The target is a type II toxin-antitoxin system HicB family antitoxin from Candidatus Shapirobacteria, possibly one domain of it.

Target sequence: METKVLNYHIIITPEKLNGKTVYNAYSPTLGVADWGKTAELAISNVKEAIECHLESLNKNKEPIPVEEVSDFMIAYTSVSLTSKHTPDFI

Starting binder sequence: SEEADRRLTEALSAEAGAVLEEYNRRISATTDPSRRFDLIEEAYDELRAIARQVPDVNSRLAVFQMLNLVPQ

Here is the predicted structure of the unmutated complex.
Amino acid sequence: METKVLNYHIIITPEKLNGKTVYNAYSPTLGVADWGKTAELAISNVKEAIECHLESLNKNKEPIPVEEVSDFMIAYTSVSLTSKHTPDFI
Amino acid sequence: SEEADRRLTEALSAEAGAVLEEYNRRISATTDPSRRFDLIEEAYDELRAIARQVPDVNSRLAVFQMLNLVPQ
């Protein structure tokens, strides 16, 4: 019996739920999401969901998607918007 | 035992379905945003607690997937 450690990028997005800020946690590689009222709770919850998902895939002998450390990059870019009138920003 | 696990899985799956149905009704009937938020959080917490008890991983995953059916 061997234990493997798998690493997945998690995208944390603040959202509004009935007027309160909550945090969505999403694994793009696995398509698994969860949430919590703090980012820490959202990560903990999505980790639990991911573990269940992977254990199910393994039991069913289905392929397990994996990530390499360099599979995701976060970049920032600036763009210019020229407008005669004030745009409707949301 | 495997038979005990199957019986427990069936009972917990039925409980999860009943919990989901009950919370969906209460959430749908609630208009106050703060109370609605509390009900949604309670539904998630209760369903997660049930899922953690399910011995069969495929059934446990199905209960975790029921979280997607809790209304926002």
């Amino acid at each position: 019996m061997e234990t493997k450690v798998l690493n997945y990028h998690i995208i944390i997005t603040p959202e509004k739920l009935n007027g309160k800020t909550v945090y969505n946690a999403y694994s793009p590689t696995l398509g698994v999401a969860d949430w919590g009222k703090t980012a820490e709770l959202a990560i903990s919850n999505v980790k639990e969901a991911i573990e269940c998902h992977l254990e199910s895939l393994n039991k069913n002998k289905e392929p397990i998607p994996v990530e390499e450390v360099s599979d995701f990059m976060i970049a920032y870019t600036s763009v210019s918007l020229t407008s005669k009138h004030t745009p409707d920003f949301i | 035992s495997e038979e005990a696990d199957r019986r427990l899985t069936e009972a917990l799956s039925a409980e999860a379905g009943a919990v989901l149905e009950e919370y969906n009704r209460r959430i749908s009937a609630t208009t106050d945003p703060s109370r609605r938020f509390d009900l949604i959080e309670e539904a998630y917490d209760e369903l997660r607690a049930i899922a953690r008890q399910v011995p069969d991983v495929n059934s446990r995953l199905a209960v975790f997937q029921m979280l997607n059916l809790v209304p926002q």

All structures and binding effects described here are computed, not measured.

## Round 1

Do the binder substitutions R to W at position 36, I to Y at 40 and F to L at 64 together weaken or strengthen its predicted grip?

Result: They weaken it greatly. Originally R36 rests against target N18, I40 against L17, and F64 against E48 and C52. The variant cannot be placed reliably, so no single substitution can be blamed.

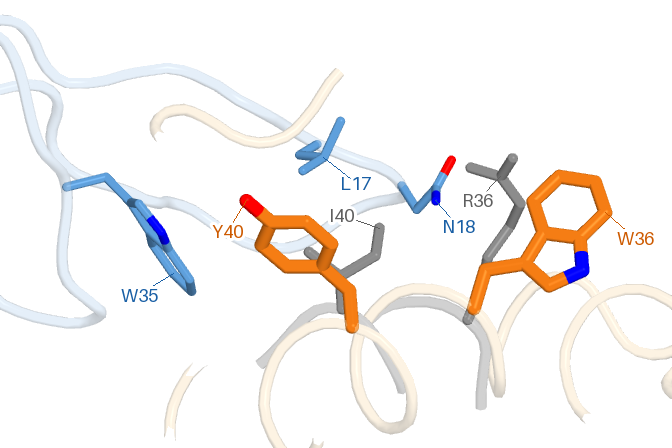
Positions 36 (R to W) and 40 (I to Y) near target L17, N18 and W35, with old side chains gray, new ones orange and target residues blue. These views use one predicted model apiece and draw its polar contacts as dashes; a bond that most other predictions lack is treated as absent in the text.

## Round 2

Suppose someone swaps L to R at position 61. Is that a predicted upgrade?

Result: No, more of a wash, so L61 stays. Leucine lies against target C52 and H53, whereas arginine touches and hydrogen-bonds to H53 and S56. The polar gains may offset the lost hydrophobic contact.

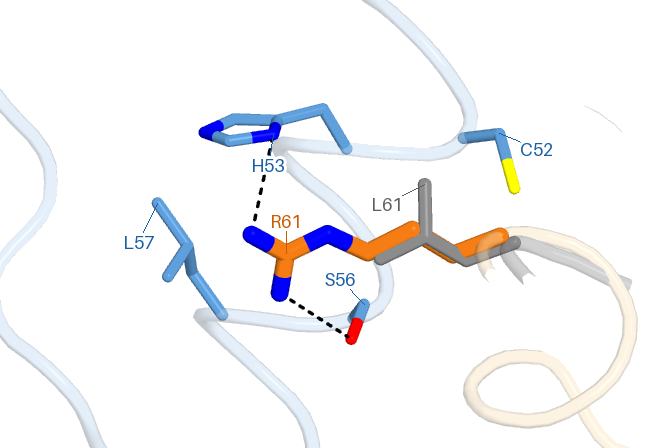
L to R at position 61, near target C52, H53 and S56.

## Round 3

In a word or two, what is the predicted consequence of F to L at position 37 with I to Q at 40?

Result: Steep decline. The binder's F37 nestles among target L17, K20, V22 and W35, and I40 also covers L17. No dependable binding arrangement emerges, perhaps because the pair removes too much hydrophobic surface.

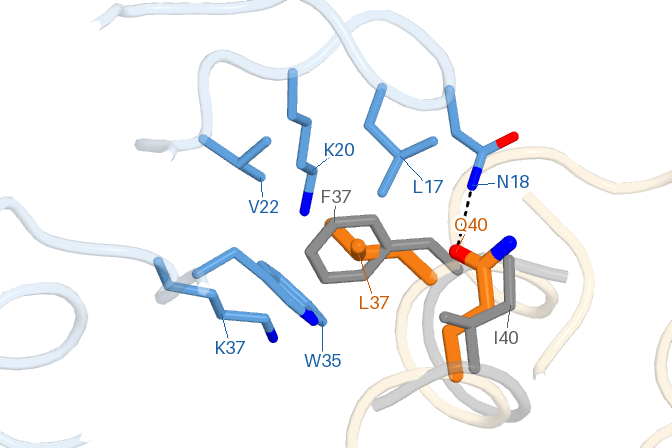
F to L at position 37 and I to Q at 40, near target L17, K20, V22 and W35.

## Round 4

Does R to E at position 36 loosen or tighten the modelled grip?

Result: It loosens it. Arginine leans on target N18, which glutamate only grazes. Shorter reach or reversed charge could be responsible.

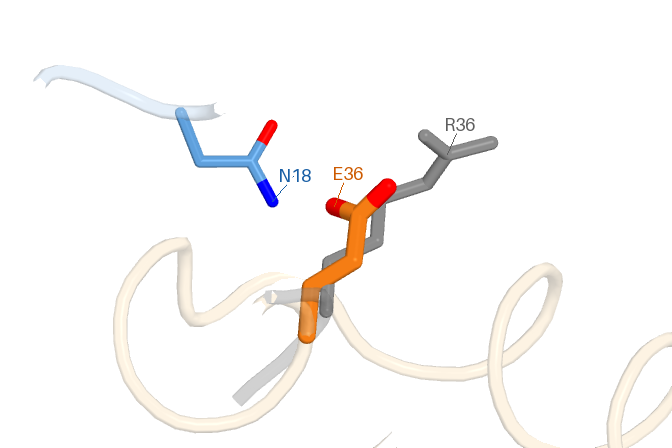
R to E at position 36, beside target N18.

## Round 5

Would Y in place of V at position 57 be an upgrade for predicted binding?

Result: No, a large downgrade. Valine fits against target E55, S56 and K59. With tyrosine the binder's placement becomes uncertain, suggesting too little room for a ring.

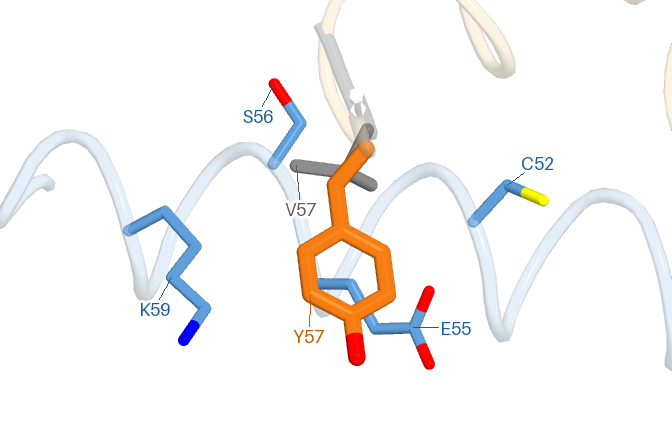
V to Y at position 57, near target E55, S56 and K59.

## Round 6

How would you sum up the computed effect of D to A at position 56 with L to E at 67?

Result: Sharp decline. Alanine cannot keep the salt bridge from binder D56 to target K59, and glutamate puts an acid where L67 brushes target D34. Either could hurt, but the model settles on no trustworthy complex.

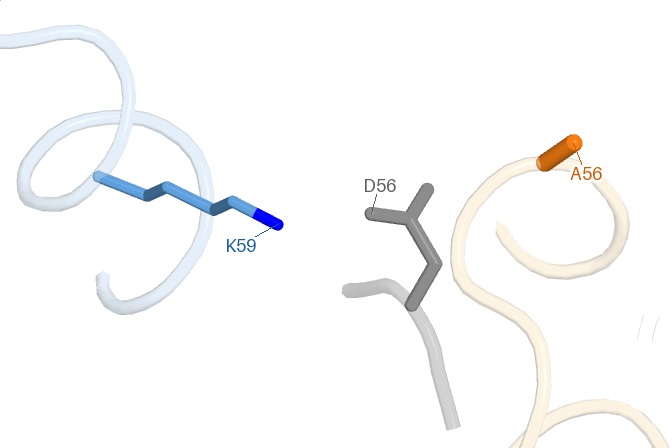
D to A at position 56, laid onto the earlier pose beside target K59.

## Round 7

Is the predicted hold weaker or stronger with P to E at position 33, R to S at 36 and N to H at 58?

Result: Much weaker. Binder P33 and R36 both meet target N18, while N58 hydrogen-bonds to target S56 and N60. With both ends of the interface altered, the fit is too uncertain to interpret.

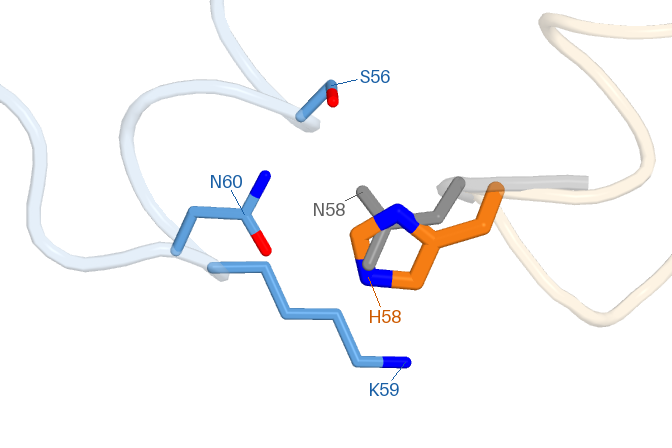
N to H at position 58, near target S56, K59 and N60.

## Round 8

Suppose we swap F to L at position 37, V to L at 57 and F to W at 64. Is an upgrade predicted?

Result: No, a severe downgrade, with no credible docked structure. The ring contacting target V22 and W35 goes, while the side chains facing target S56 and C52 grow. All remain hydrophobic, so shape probably matters too.

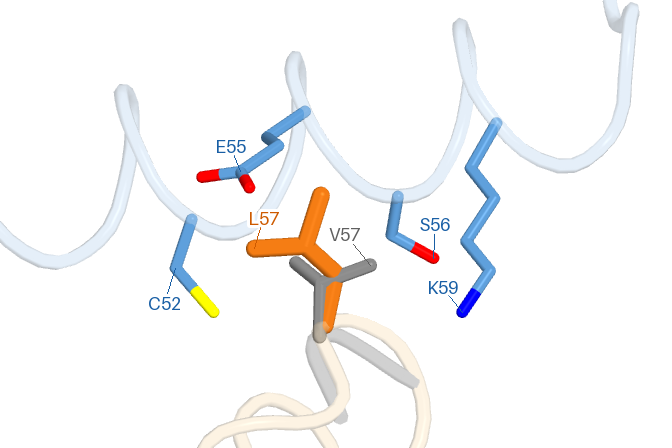
V to L at position 57, laid onto the earlier pose near target E55, S56 and K59.

## Round 9

What verdict describes the modelled effect of S to D at position 34, I to T at 40 and N to D at 58?

Result: Decline. Binder D34 turns a faint contact with target K20 into a salt bridge. T40 keeps target L17 and adds a hydrogen bond to N18, while D58 keeps its hydrogen bonds and pairs with target K59. Binder P33 loses target N18, but these mostly favorable-looking changes do not readily explain the drop.

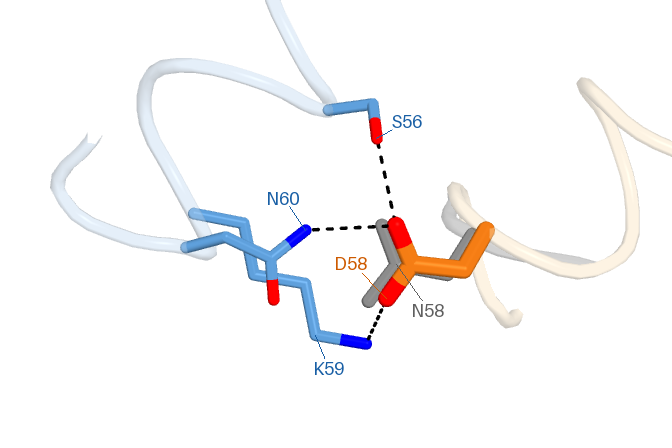
N to D at position 58, near target S56, K59 and N60.

## Round 10

Does L to G at position 67 weaken or strengthen the computed grip?

Result: Neither, it is essentially unchanged. Leucine only skims target D34 and glycine makes no lasting contact, so little seems to be lost. The starting binder remains the best design so far.

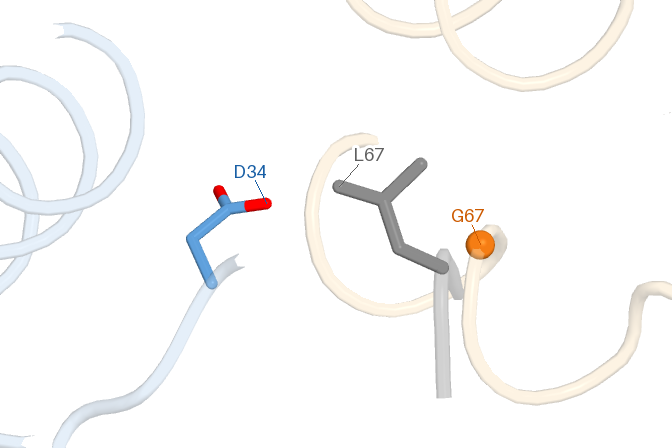
L to G at position 67, near target D34.

## Round 11

Would swapping Q to R at position 72 count as a predicted upgrade?

Result: Yes, an upgrade, and R72 is carried forward. Glutamine rests on target L17. Arginine instead forms a salt bridge with target E15, hydrogen-bonds to N24 and lies against W35, and binder F37 gains contact with target K37. A long, positive side chain seems well matched to an acid beside an aromatic ring.

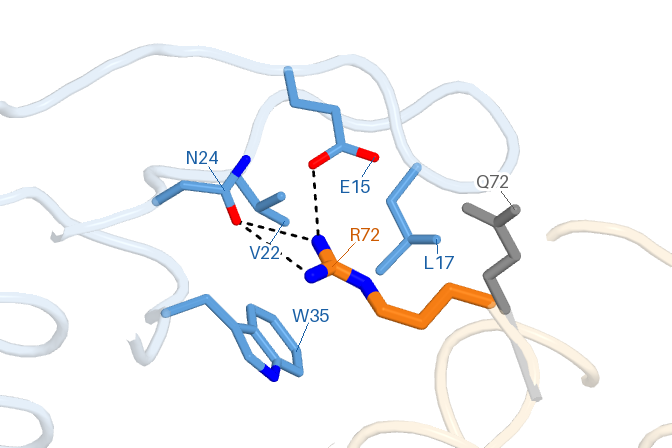
Q to R at position 72, near target E15, L17, N24 and W35.

## Round 12

What is predicted for F to Y at position 37, Y to W at 44 and L to V at 67?

Result: Improvement, and all three are kept. Binder Y37 retains target K20 and V22, gives up L17, W35 and K37, and hydrogen-bonds to the T21 backbone. The larger ring at 44 extends from target W35 to V22 and G36, while V67 only grazes D34 and W35.

Elsewhere, binder N68 gains hydrogen bonds to target W35 and the A33 backbone. Binder R36, I40 and R72 lose their hold on target N18, L17 and N24, respectively. Fuller coverage of the target's strands may explain the gain, though no substitution is isolated.

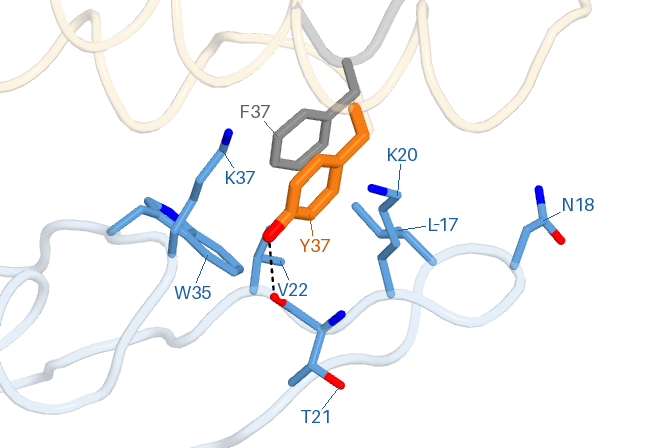
F to Y at position 37, near target K20, T21 and V22.

## Round 13

Do E to L at position 41 and N to D at 58 weaken or strengthen the expected grip?

Result: They strengthen it, and both join the best design so far. Leucine gives up a salt bridge to target K37 but still rests against that lysine. Aspartate keeps the hydrogen bonds to target S56 and N60 and adds a salt bridge to K59. Binder F64 gains target A49, while W44 loses G36. Since D58 also appears in round 9's decline, its own share is uncertain.

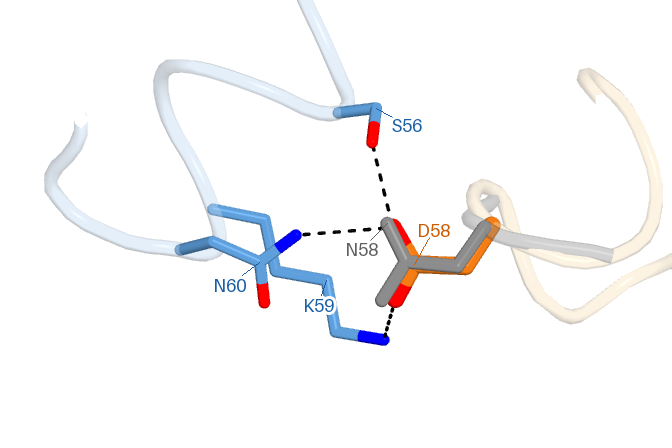
N to D at position 58, beside target S56, K59 and N60.

## Round 14

Suppose S becomes A at position 59. Is that a modelled upgrade?

Result: No, a wash, so S59 stays. Neither side chain holds a steady contact with the target.

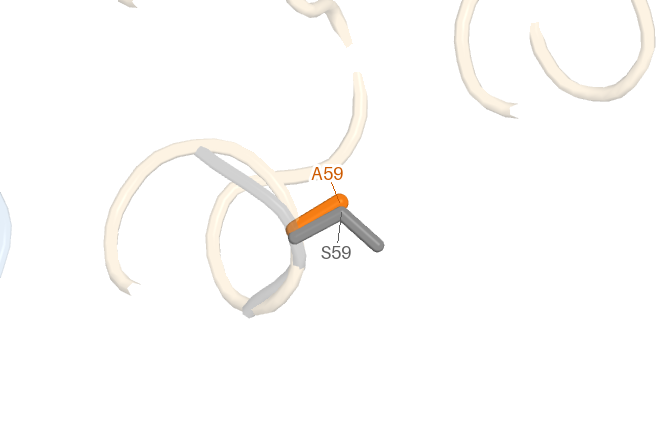
S to A at position 59, with no target residue close enough to draw.

## Round 15

Which word captures the predicted effect of L to R at position 41?

Result: Decline. Leucine contacts target K37, whereas arginine reaches E15 for a salt bridge and lies on W35. The binder shifts: its S34 gains target N18 and its W44 gains A33 and D34, but P33 loses N18 and Y37 loses K20 and V22. The new bridge apparently does not repay that disruption.

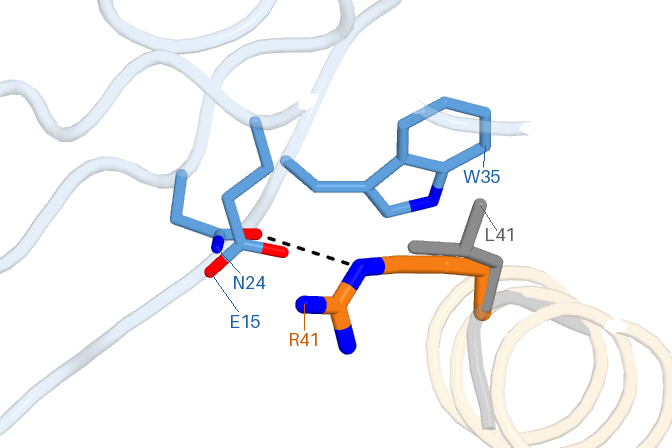
L to R at position 41, with the old binder laid onto the new pose near target E15, N24 and W35.

## Round 16

Does the modelled hold loosen or tighten with R to Y at position 36, W to L at 44 and D to Y at 56?

Result: It loosens drastically, leaving no convincing bound arrangement. Binder R36 hardly reaches target N18 by now, so likelier causes are losing the ring over target V22 and W35 or the salt bridge to K59.

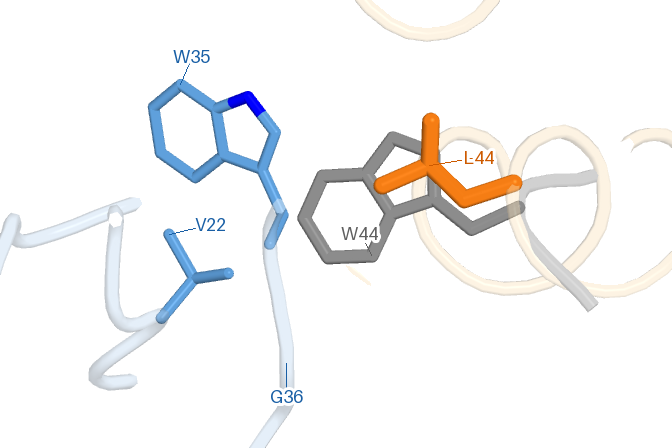
W to L at position 44, near target V22, W35 and G36.

## Round 17

Would D to N at position 45 with P to K at 71 upgrade predicted binding?

Result: No, a downgrade. Neither position engages the target steadily, before or after. Binder Y37 and R72 pick up target L17 while F64 loses A49, which leaves the decline largely unexplained.

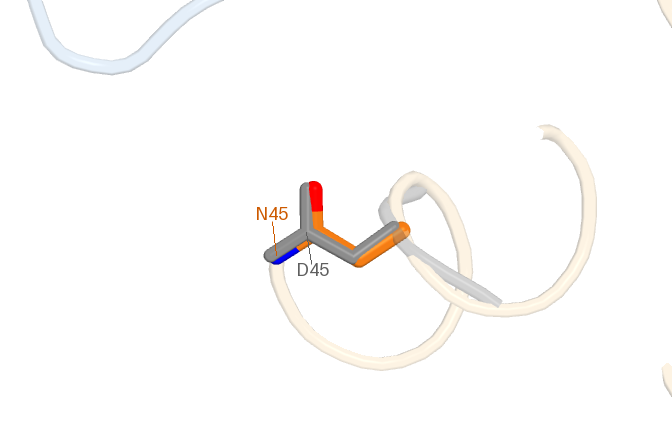
D to N at position 45, with no target residue close enough to draw.

## Round 18

What effect is computed for E to R at position 46 with S to A at 59?

Result: Negligible, and neither is kept. Old and new side chains alike lack lasting target contacts, which probably explains why even a charge reversal is tolerated.

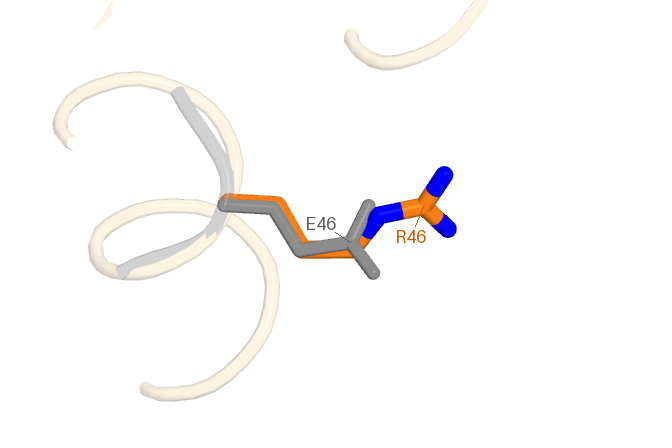
E to R at position 46, with no target residue close enough to draw.

## Round 19

Do Y to F at position 37, R to Y at 52 and R to Y at 72 weaken or strengthen the predicted grip?

Result: They weaken it greatly. Binder F37 keeps target K20 and V22 and adds L17. Y52 still touches target E48, and Y72 hydrogen-bonds to E15 and contacts L17 and W35, but both arginine salt bridges are gone. Those losses are the likeliest cause, though they are not tested separately.

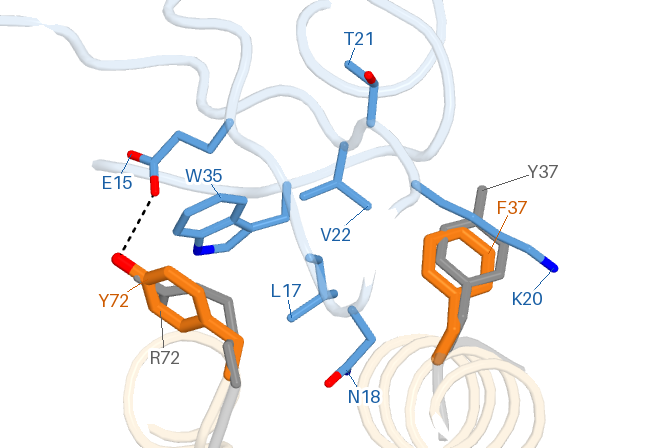
Y to F at position 37 and R to Y at 72, near target E15, L17, K20, V22 and W35.

## What the predictions favor

The best design overall comes from round 13 and is predicted to bind far better than the start, with a confidently modelled interface. It carries Y37, L41, W44, D58, V67 and R72.

Final binder sequence: SEEADRRLTEALSAEAGAVLEEYNRRISATTDPSRRYDLILEAWDELRAIARQVPDVDSRLAVFQMVNLVPR

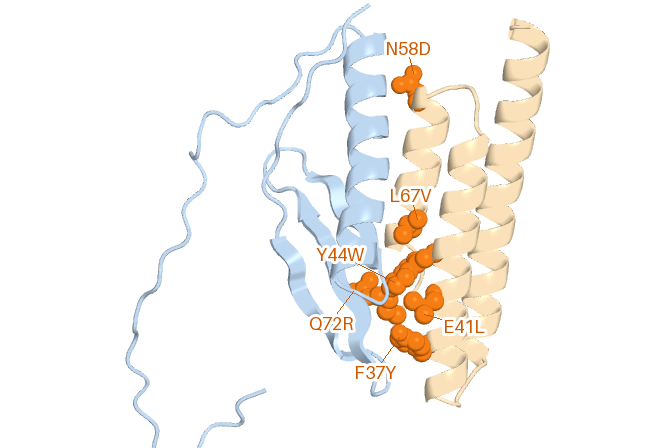
The final complex, with the target pale blue, the binder pale orange and side chains that differ from the start as orange spheres.

On the target's strands and adjoining loops, the predictions favor aromatic rings at binder positions 37 and 44, covering target K20, V22 and W35. Around them, nonpolar P33, I40 and L41 meet target N18, L17 and K37, and polar N68 hydrogen-bonds to target A33 and W35. Along the target's helix, they favor a compact V57, with L61 and F64 against target C52.

The favored charges are complementary: binder arginines 48, 52, 60 and 72 face target D34, E48, E55 and E15, and aspartates 56 and 58 face target K59. Of these, only R72 is supported by a single substitution.

The predictions disfavor tyrosine at 57, glutamate at 36 and arginine at 41. They also disfavor combinations that remove the rings at 37 or 44, or the charges at 52, 56 or 72. The substitutions tried at 46 and 59, away from the target, offer no predicted gain.